The target is a CD209 antigen-like protein from Boreoeutheria, possibly just one domain of it.

Target sequence: MNITLTALCYPCPRGWEHFEESCYFFSRSQKTWEASVAACQNLKAQLVIINSEAEERFLQAWEVRNKKRTWIGLSDQHHEGSWHWVDGTPLQLSFWNEGEPNNISEEDCAEYFVDGWNDSLCHLEKACICEKASSPCQPL

Starting nanobody, numbered sequentially along the chain: EVQLVESGGGLVQAGESLRLSCAASGSISDSDDVGWYRQPPGKQREGVAAIYPDDIISYAESVKGRFAISKANAKNTVYLQMNSLRPEDTAVYYCKVAQGYELYWGQGTQVTVSS

Computed backbone of the complex, before any changes:
Amino acid sequence: MNITLTALCYPCPRGWEHFEESCYFFSRSQKTWEASVAACQNLKAQLVIINSEAEERFLQAWEVRNKKRTWIGLSDQHHEGSWHWVDGTPLQLSFWNEGEPNNISEEDCAEYFVDGWNDSLCHLEKACICEKASSPCQPL
Amino acid sequence: EVQLVESGGGLVQAGESLRLSCAASGSISDSDDVGWYRQPPGKQREGVAAIYPDDIISYAESVKGRFAISKANAKNTVYLQMNSLRPEDTAVYYCKVAQGYELYWGQGTQVTVSS
Repeated sequence: MNITLTALCYPCPRGWEHFEESCYFFSRSQKTWEASVAACQNLKAQLVIINSEAEERFLQAWEVRNKKRTWIGLSDQHHEGSWHWVDGTPLQLSFWNEGEPNNISEEDCAEYFVDGWNDSLCHLEKACICEKASSPCQPL
Repeated sequence: EVQLVESGGGLVQAGESLRLSCAASGSISDSDDVGWYRQPPGKQREGVAAIYPDDIISYAESVKGRFAISKANAKNTVYLQMNSLRPEDTAVYYCKVAQGYELYWGQGTQVTVSS
């Protein structure tokens, strides 16, 4: 019988925040939307997808502490006026700030700003949030 | 902390022009997002025009070629020149300024375009 410790379970890697079934990494590096997508993929994660009110409240509380304009994994670059997450799913539950999305052309990417989401120019540089599934049991 | 006050709205006939002004109580810089939004009667607020950092300017498709946004940072003022006005441009027009992690809205100015 191996006595190797498999009972210590950290649902998320060091430096990641745990909420429900996901791990979140709040990057301070400012990058374009596309570079943020790639950066999250390099961490075996994805630019954050927000699909519940509970998840939105969790992220909002984090944003109060960090106060950085932050890319989320939502864009309408492939279908003008039709917002999709980075996993290809269409937007259904939304938390846009009042007056957003503003339908100004070429604002094809979504950011978290203040209390909710804005559309913004994808080439602007912002912080980002990466998300990946939490592990049910990982060794230290 | 920043107050925005719009002015220059009014009643005009189709084809005429109006110029809106948005006076800010604080400084506006080239790192700020500034923009104009409008709320037509019975509809949701929609974007009209914006100036982003690095002086990148964008317009809603419905106003391209007719409207021009500008700003005068030394005067803490944002402008919207509205030419060739149409009845569908009738709305309350709002100024928005985003500075760092702060978002400010004006109270709005009514624009009514009669046919």

All structures and binding outcomes here are computed predictions, not lab measurements.

Will the target be bound less tightly after Y59W in the binder's CDR2 loop and A98L in CDR3? The starting nanobody, our first baseline, has no reliable docked position, so neither residue has contacts to report. Yes, less tightly, the prediction says. This candidate cannot be placed either, leaving the drop unexplained.

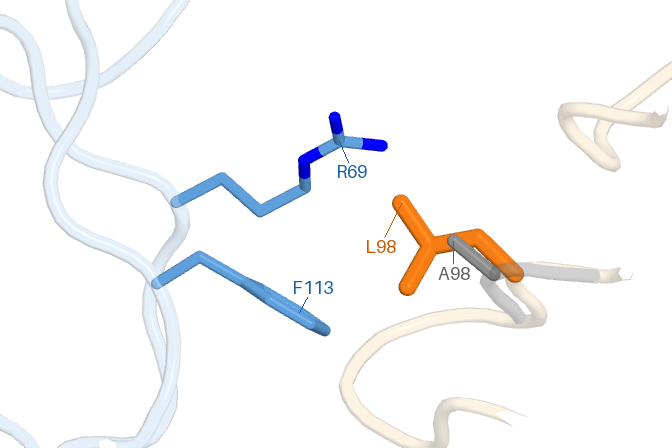
A98L near target R69 and F113, with the old side chain gray, the new one orange and target residues blue. These views use one predicted model apiece and draw its polar contacts as dashes; the text goes by what most predictions agree on, which may be fewer bonds.

Which bin fits I56D in CDR2 with K96Y and Y101F in CDR3: stronger binder, weaker binder or no change? The original contacts are again unknown. Weaker binder, as modelled. Docking remains too uncertain to suggest why, and the baseline stays.

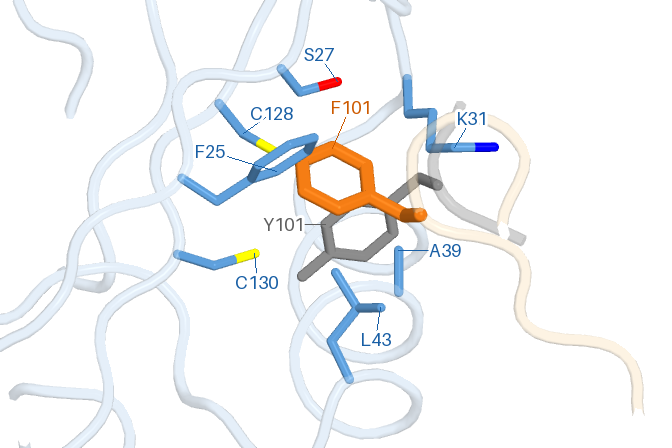
Y101F, with the old binder laid onto the new pose, near target F25, S27, K31 and L43.

Are A50K in CDR2 and E102A in CDR3 good or bad for binding? Neither old residue has an established partner. Good, by prediction, and both substitutions enter the baseline. The nanobody now has a defined pose: K50 rests against target I104, while A102 grazes target F113 and V114. Adding a positive charge and removing a negative one may suit this glutamate-rich site, though the two effects cannot be separated.

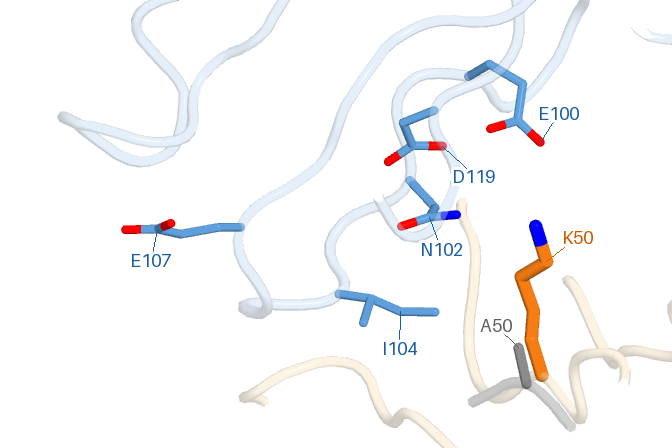
A50K among target E100, N102, I104, E107 and D119.

How do S58F in CDR2 and G100K in CDR3 rate: helpful, harmful or neutral? S58 touches target I104 and hydrogen-bonds to E106, while G100 brushes target R69 and F113. Very harmful to predicted binding. No dependable pose survives, perhaps because one or both larger side chains crowd the interface.

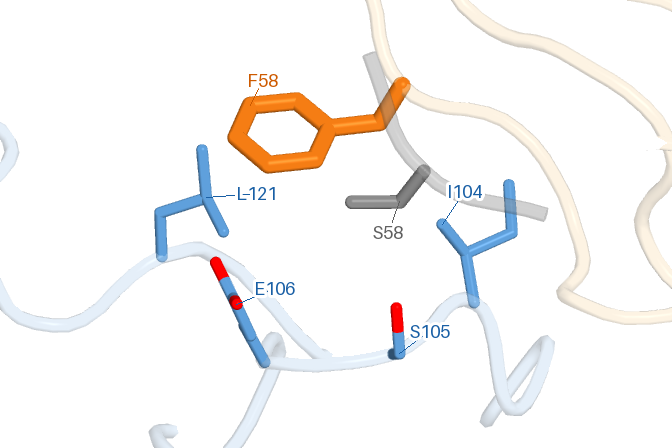
S58F beside target I104, S105, E106 and L121.

Are Y59L, Y101K and L103T likely to strengthen binding? Y59 only skims target I104 and S105. In CDR3, Y101 lies against target K67, K68, F113 and V114, hydrogen-bonding to E63 and the V114 backbone, and binder L103 also covers F113 and V114. No, they probably weaken it greatly. The pose becomes uncertain, plausibly because lysine and threonine cover that hydrophobic patch poorly.

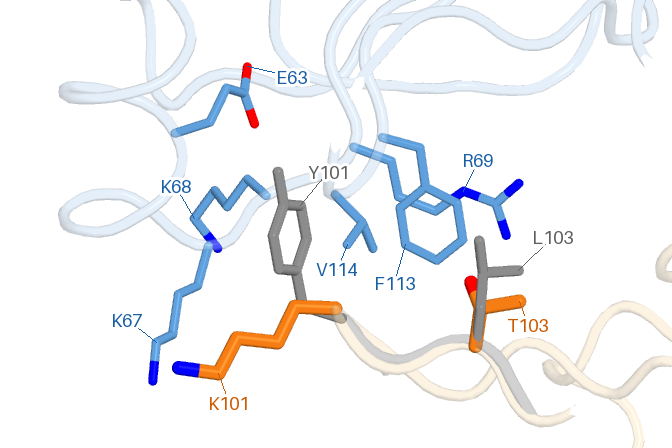
Y101K and L103T, laid onto the baseline pose, near target E63, K67, K68, F113 and V114.

Will the target be held less tightly after S58T and L103I? S58 contacts target I104 and E106, and L103 meets target F113 and V114. No, about equally tightly in the prediction, so neither is kept. T58 touches target L121 instead, and binder I56 loses its contact with that residue. I103 keeps both partners, as one might expect of a similar hydrophobic side chain.

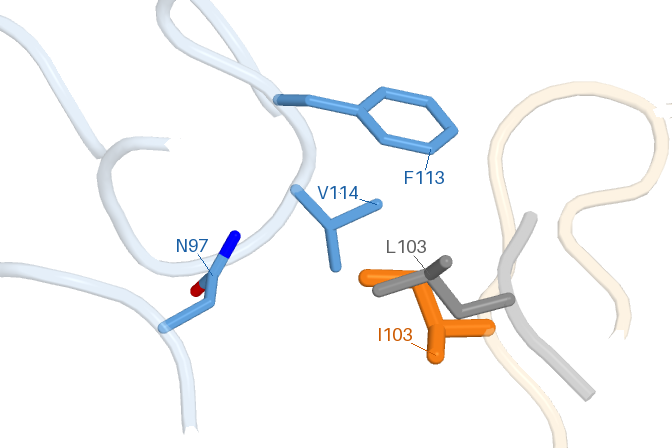
L103I beside target N97, F113 and V114.

Do Y59M and Y101M make a stronger binder, a weaker one or no change? Y59 sits at the fringe by target I104, while Y101 bonds to target E63 and V114. A weaker one is predicted, with no clear placement. Methionine is hydrophobic, but probably cannot stand in for the ring and hydroxyl of Y101.

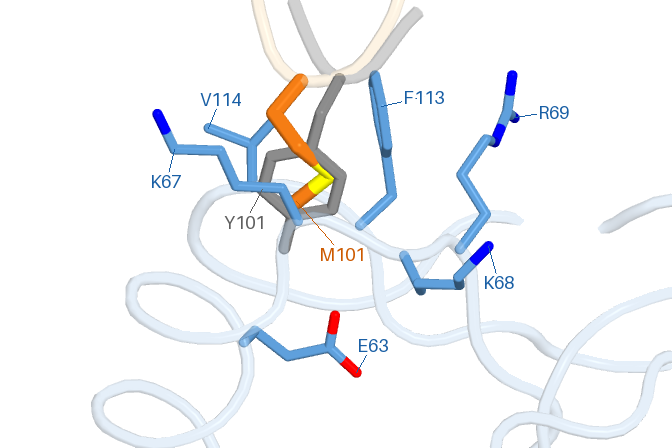
Y101M near target E63, K67, K68, F113 and V114.

Is pairing S58L with Y101V good or bad for binding? S58 hydrogen-bonds to target E106, and Y101 to target E63 and V114. Very bad, as computed. The new contacts cannot be trusted, but neither replacement side chain can form hydrogen bonds, and valine probably lacks the tyrosine's reach.

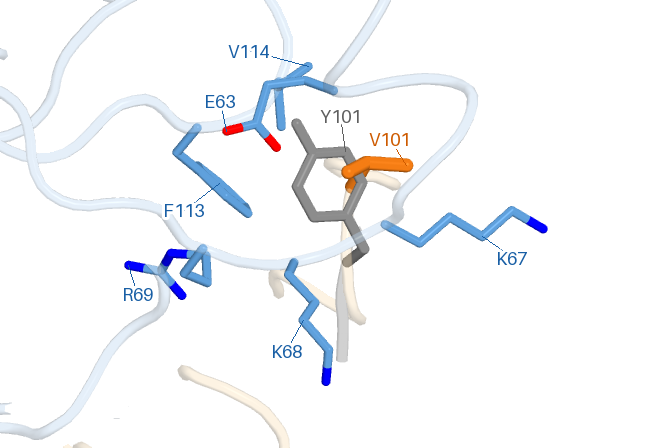
Y101V near target E63, K67, K68, F113 and V114.

Do Y101L and L103I help, hurt or make no difference? Both old residues lean on target F113 and V114. They hurt predicted binding, and the pose is unresolved. Since L103I was tolerated alongside S58T, losing the tyrosine is the likelier cause.

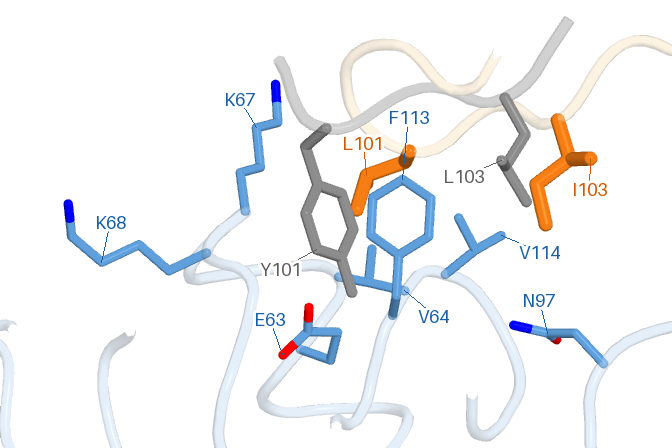
Y101L and L103I near target E63, K67, N97, F113 and V114.

Are Y52R and Y101F likely to improve binding? Y52, in CDR2, rests on target L121, and Y101 spans the patch between target E63 and F113. No, they probably weaken it sharply, and no convincing pose emerges. Phenylalanine keeps the ring but lacks the hydroxyl, which may matter, though putting arginine beside a hydrophobic leucine could equally be responsible.

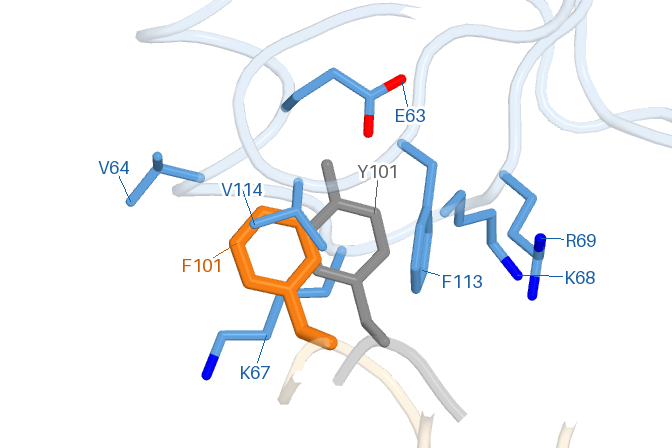
Y101F near target E63, K67, K68, F113 and V114.

Will binding loosen after S58V, K96R and A98E? S58 contacts target I104 and E106. In CDR3, K96 forms a salt bridge with target E100, and A98 touches target F113. No, it is predicted to tighten, and all three join the baseline.

V58 nestles against target I104 and L121. R96 keeps the salt bridge and adds hydrogen bonds to target N118 and the backbone of target E98. The binder's own E98 still touches F113 and gains a salt bridge to target R69, although it sits near the like-charged E111. Better hydrophobic packing and the added polar contacts could each contribute.

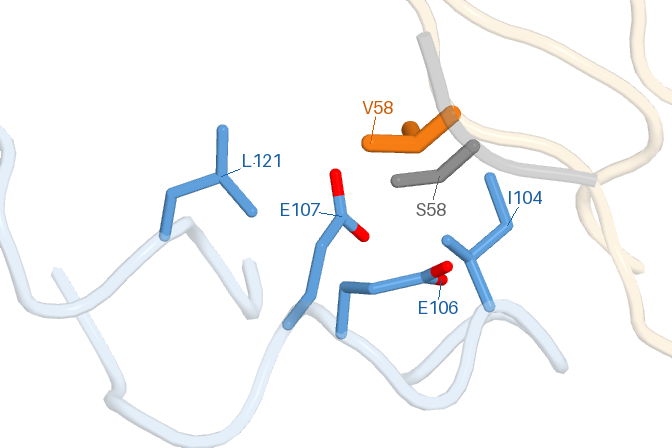
S58V beside target I104, E106, E107 and L121.

Where do E98W and Y101K belong: stronger, weaker or unchanged? Binder E98 pairs with target R69, and Y101 lies along target E63, K67, K68, F113 and V114. Much weaker, by prediction, with no settled pose. Removing an acid and adding a lysine probably suits the target's positive K67–R69 stretch poorly.

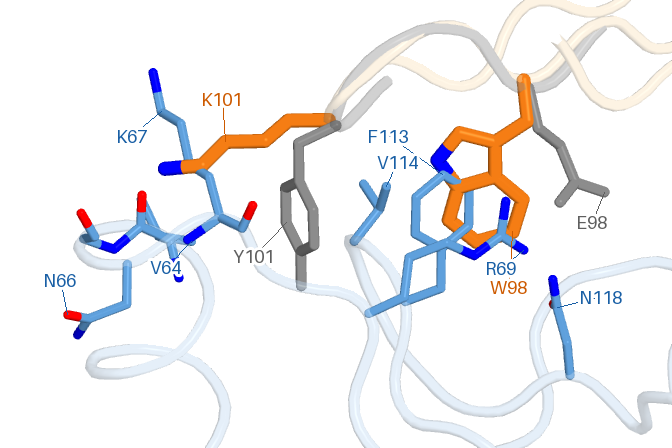
Y101K and E98W, laid onto the baseline pose, near target K67, R69, F113 and V114.

Are Y59I and Y101V good or bad for binding? Y59 lightly touches target I104 and E106, while Y101 reaches from target K67 and K68 to E63, F113 and V114. Bad, in the prediction. I59 keeps the same light contacts, but V101 retains only the two lysines and loses both hydrogen bonds, which points to position 101. Binder E98 also ends up near the like-charged target E100.

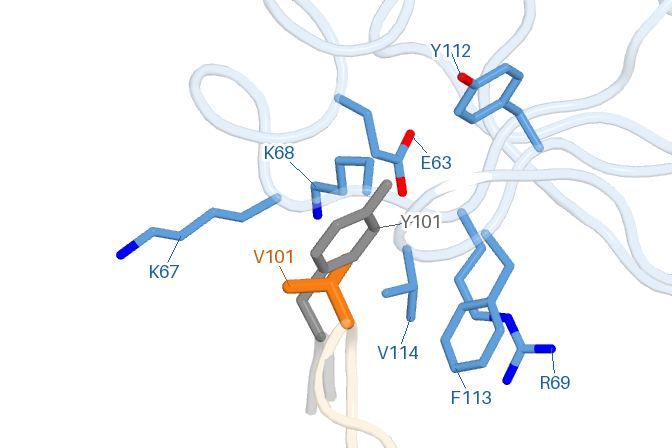
Y101V among target E63, K67, K68, Y112, F113 and V114.

Would you rate Y52S with E98L helpful, harmful or neutral? In this baseline, Y52 hydrogen-bonds to target E107 and presses against it, L121 and L124, while binder E98 pairs with target R69. Very harmful, as modelled. The candidate has no reliable placement, perhaps because serine is too small to cover the leucines and L98 cannot make a salt bridge.

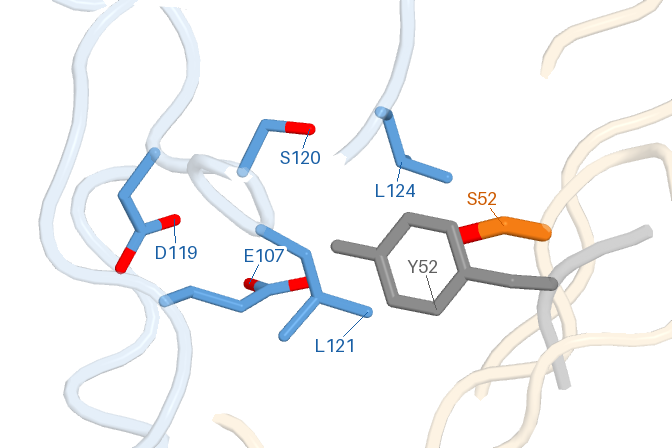
Y52S near target E107, L121 and L124.

Are K50P, Y52F and R96N likely to strengthen binding? K50 and Y52 engage target E107 through a salt bridge and a hydrogen bond, and R96 links target E98, E100 and N118. No, they probably weaken it severely, and docking becomes ambiguous. Both bonds to E107 and the bridge to E100 would be lost, and proline may also distort the backbone.

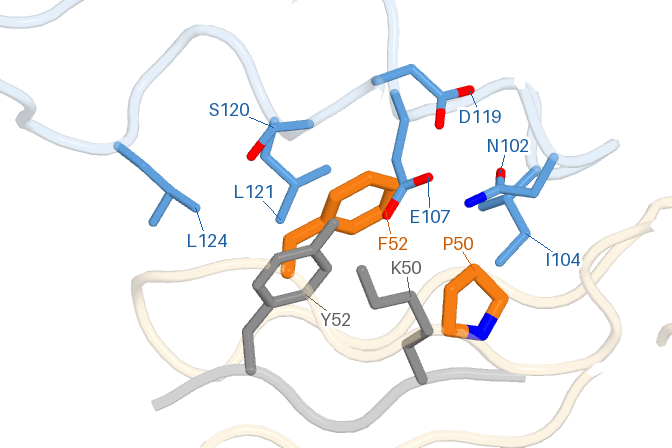
Y52F and K50P, laid onto the baseline pose, near target I104, E107, L121 and L124.

Will the target be bound less tightly after V58A and E98Q? V58 sits on target I104 and L121, and binder E98 contacts target R69 and F113. Yes, far less tightly, the prediction says, with no trustworthy pose. Alanine offers less hydrophobic surface, and glutamine keeps glutamate's shape without its charge, so either loss could explain it.

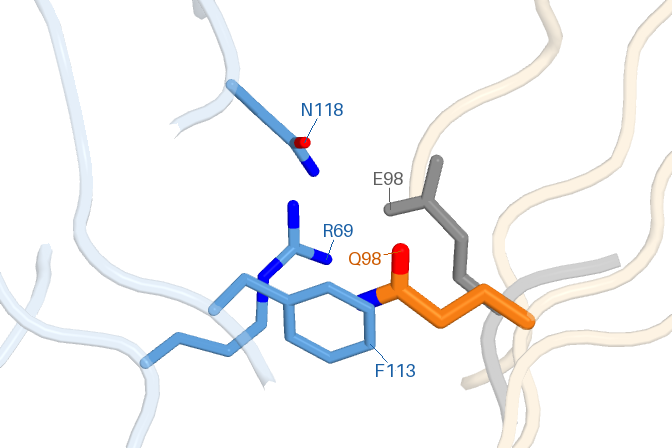
E98Q beside target R69, F113 and N118.

Stronger binder, weaker binder or no change with D33Q and L103I? D33, in CDR1, forms a salt bridge with target R69, and L103 now touches only target F113. Stronger binder, as computed, and both are carried forward. Q33 just grazes R69, while I103 reaches both F113 and V114. The extra packing may help, but L103I brought no gain alongside S58T, and the contacts do not explain why giving up a salt bridge is tolerated.

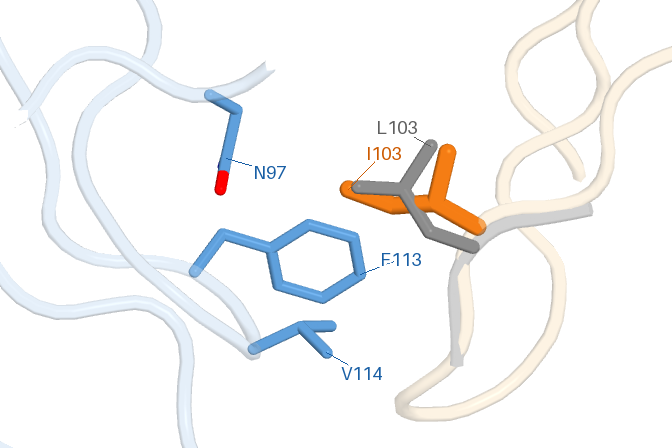
L103I near target N97, F113 and V114.

Are K50L, G100N and Y101D good or bad for binding? K50 contacts target I104 and E107, G100 brushes target F113, and Y101 bonds to target E63 and V114 while covering the surrounding patch. Bad, by prediction. L50 keeps I104 but loses the E107 salt bridge, N100 finds no consistent partner, and D101 touches only target K67. Binder R96 also loses its backbone bond to target E98. These losses apparently outweigh new contacts from binder V58, E98 and I103 to target L121, N118 and N97, respectively.

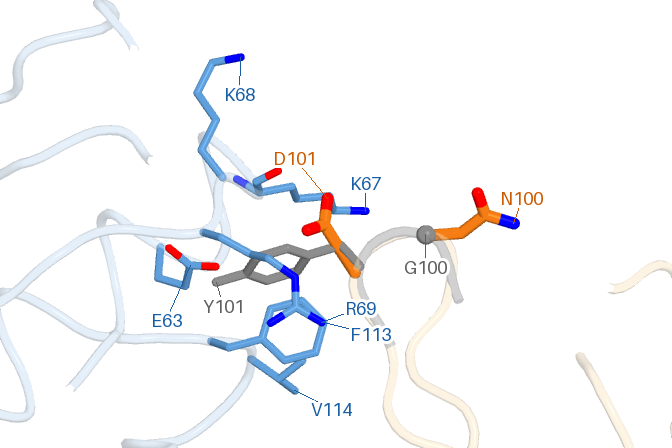
Y101D and G100N near target E63, K67, K68, F113 and V114.

The best design carries D33Q, A50K, S58V, K96R, A98E, E102A and L103I. It has a confidently modelled interface and is predicted to bind far better than the start.

Final sequence: EVQLVESGGGLVQAGESLRLSCAASGSISDSDQVGWYRQPPGKQREGVAKIYPDDIIVYAESVKGRFAISKANAKNTVYLQMNSLRPEDTAVYYCRVEQGYAIYWGQGTQVTVSS

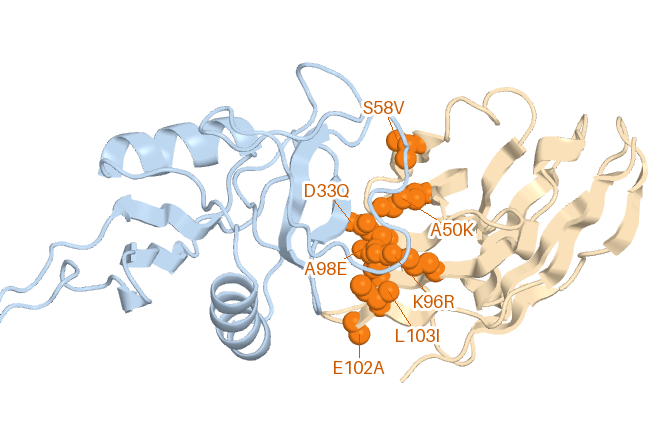
The final complex, with the target pale blue, the binder pale orange and the substituted side chains as orange spheres.

For this target, the predictions favor a CDR3 that covers target F113 and V114, with isoleucine or leucine at binder position 103 and tyrosine at 101, where it both packs and hydrogen-bonds. Every candidate replacing that tyrosine fares worse, although none changes it alone. They also favor matched charges: binder K50 against target E107, binder R96 against target E100, and binder E98 against target R69.

In CDR2, the preference is for tyrosine at 52, bonding to target E107 and covering L121 and L124, supported by hydrophobic I56 and a compact valine at 58 against target I104. The modelled framework contributes too, with binder Y37, R45, G47 and K64 engaging target E100, E98, N102 and E106, respectively.

With the caveat that substitutions always come in groups here, the predictions argue against losing either interface tyrosine, removing the charges at binder positions 50, 96 and 98, enlarging binder G100, or putting alanine or a bulky side chain at 58.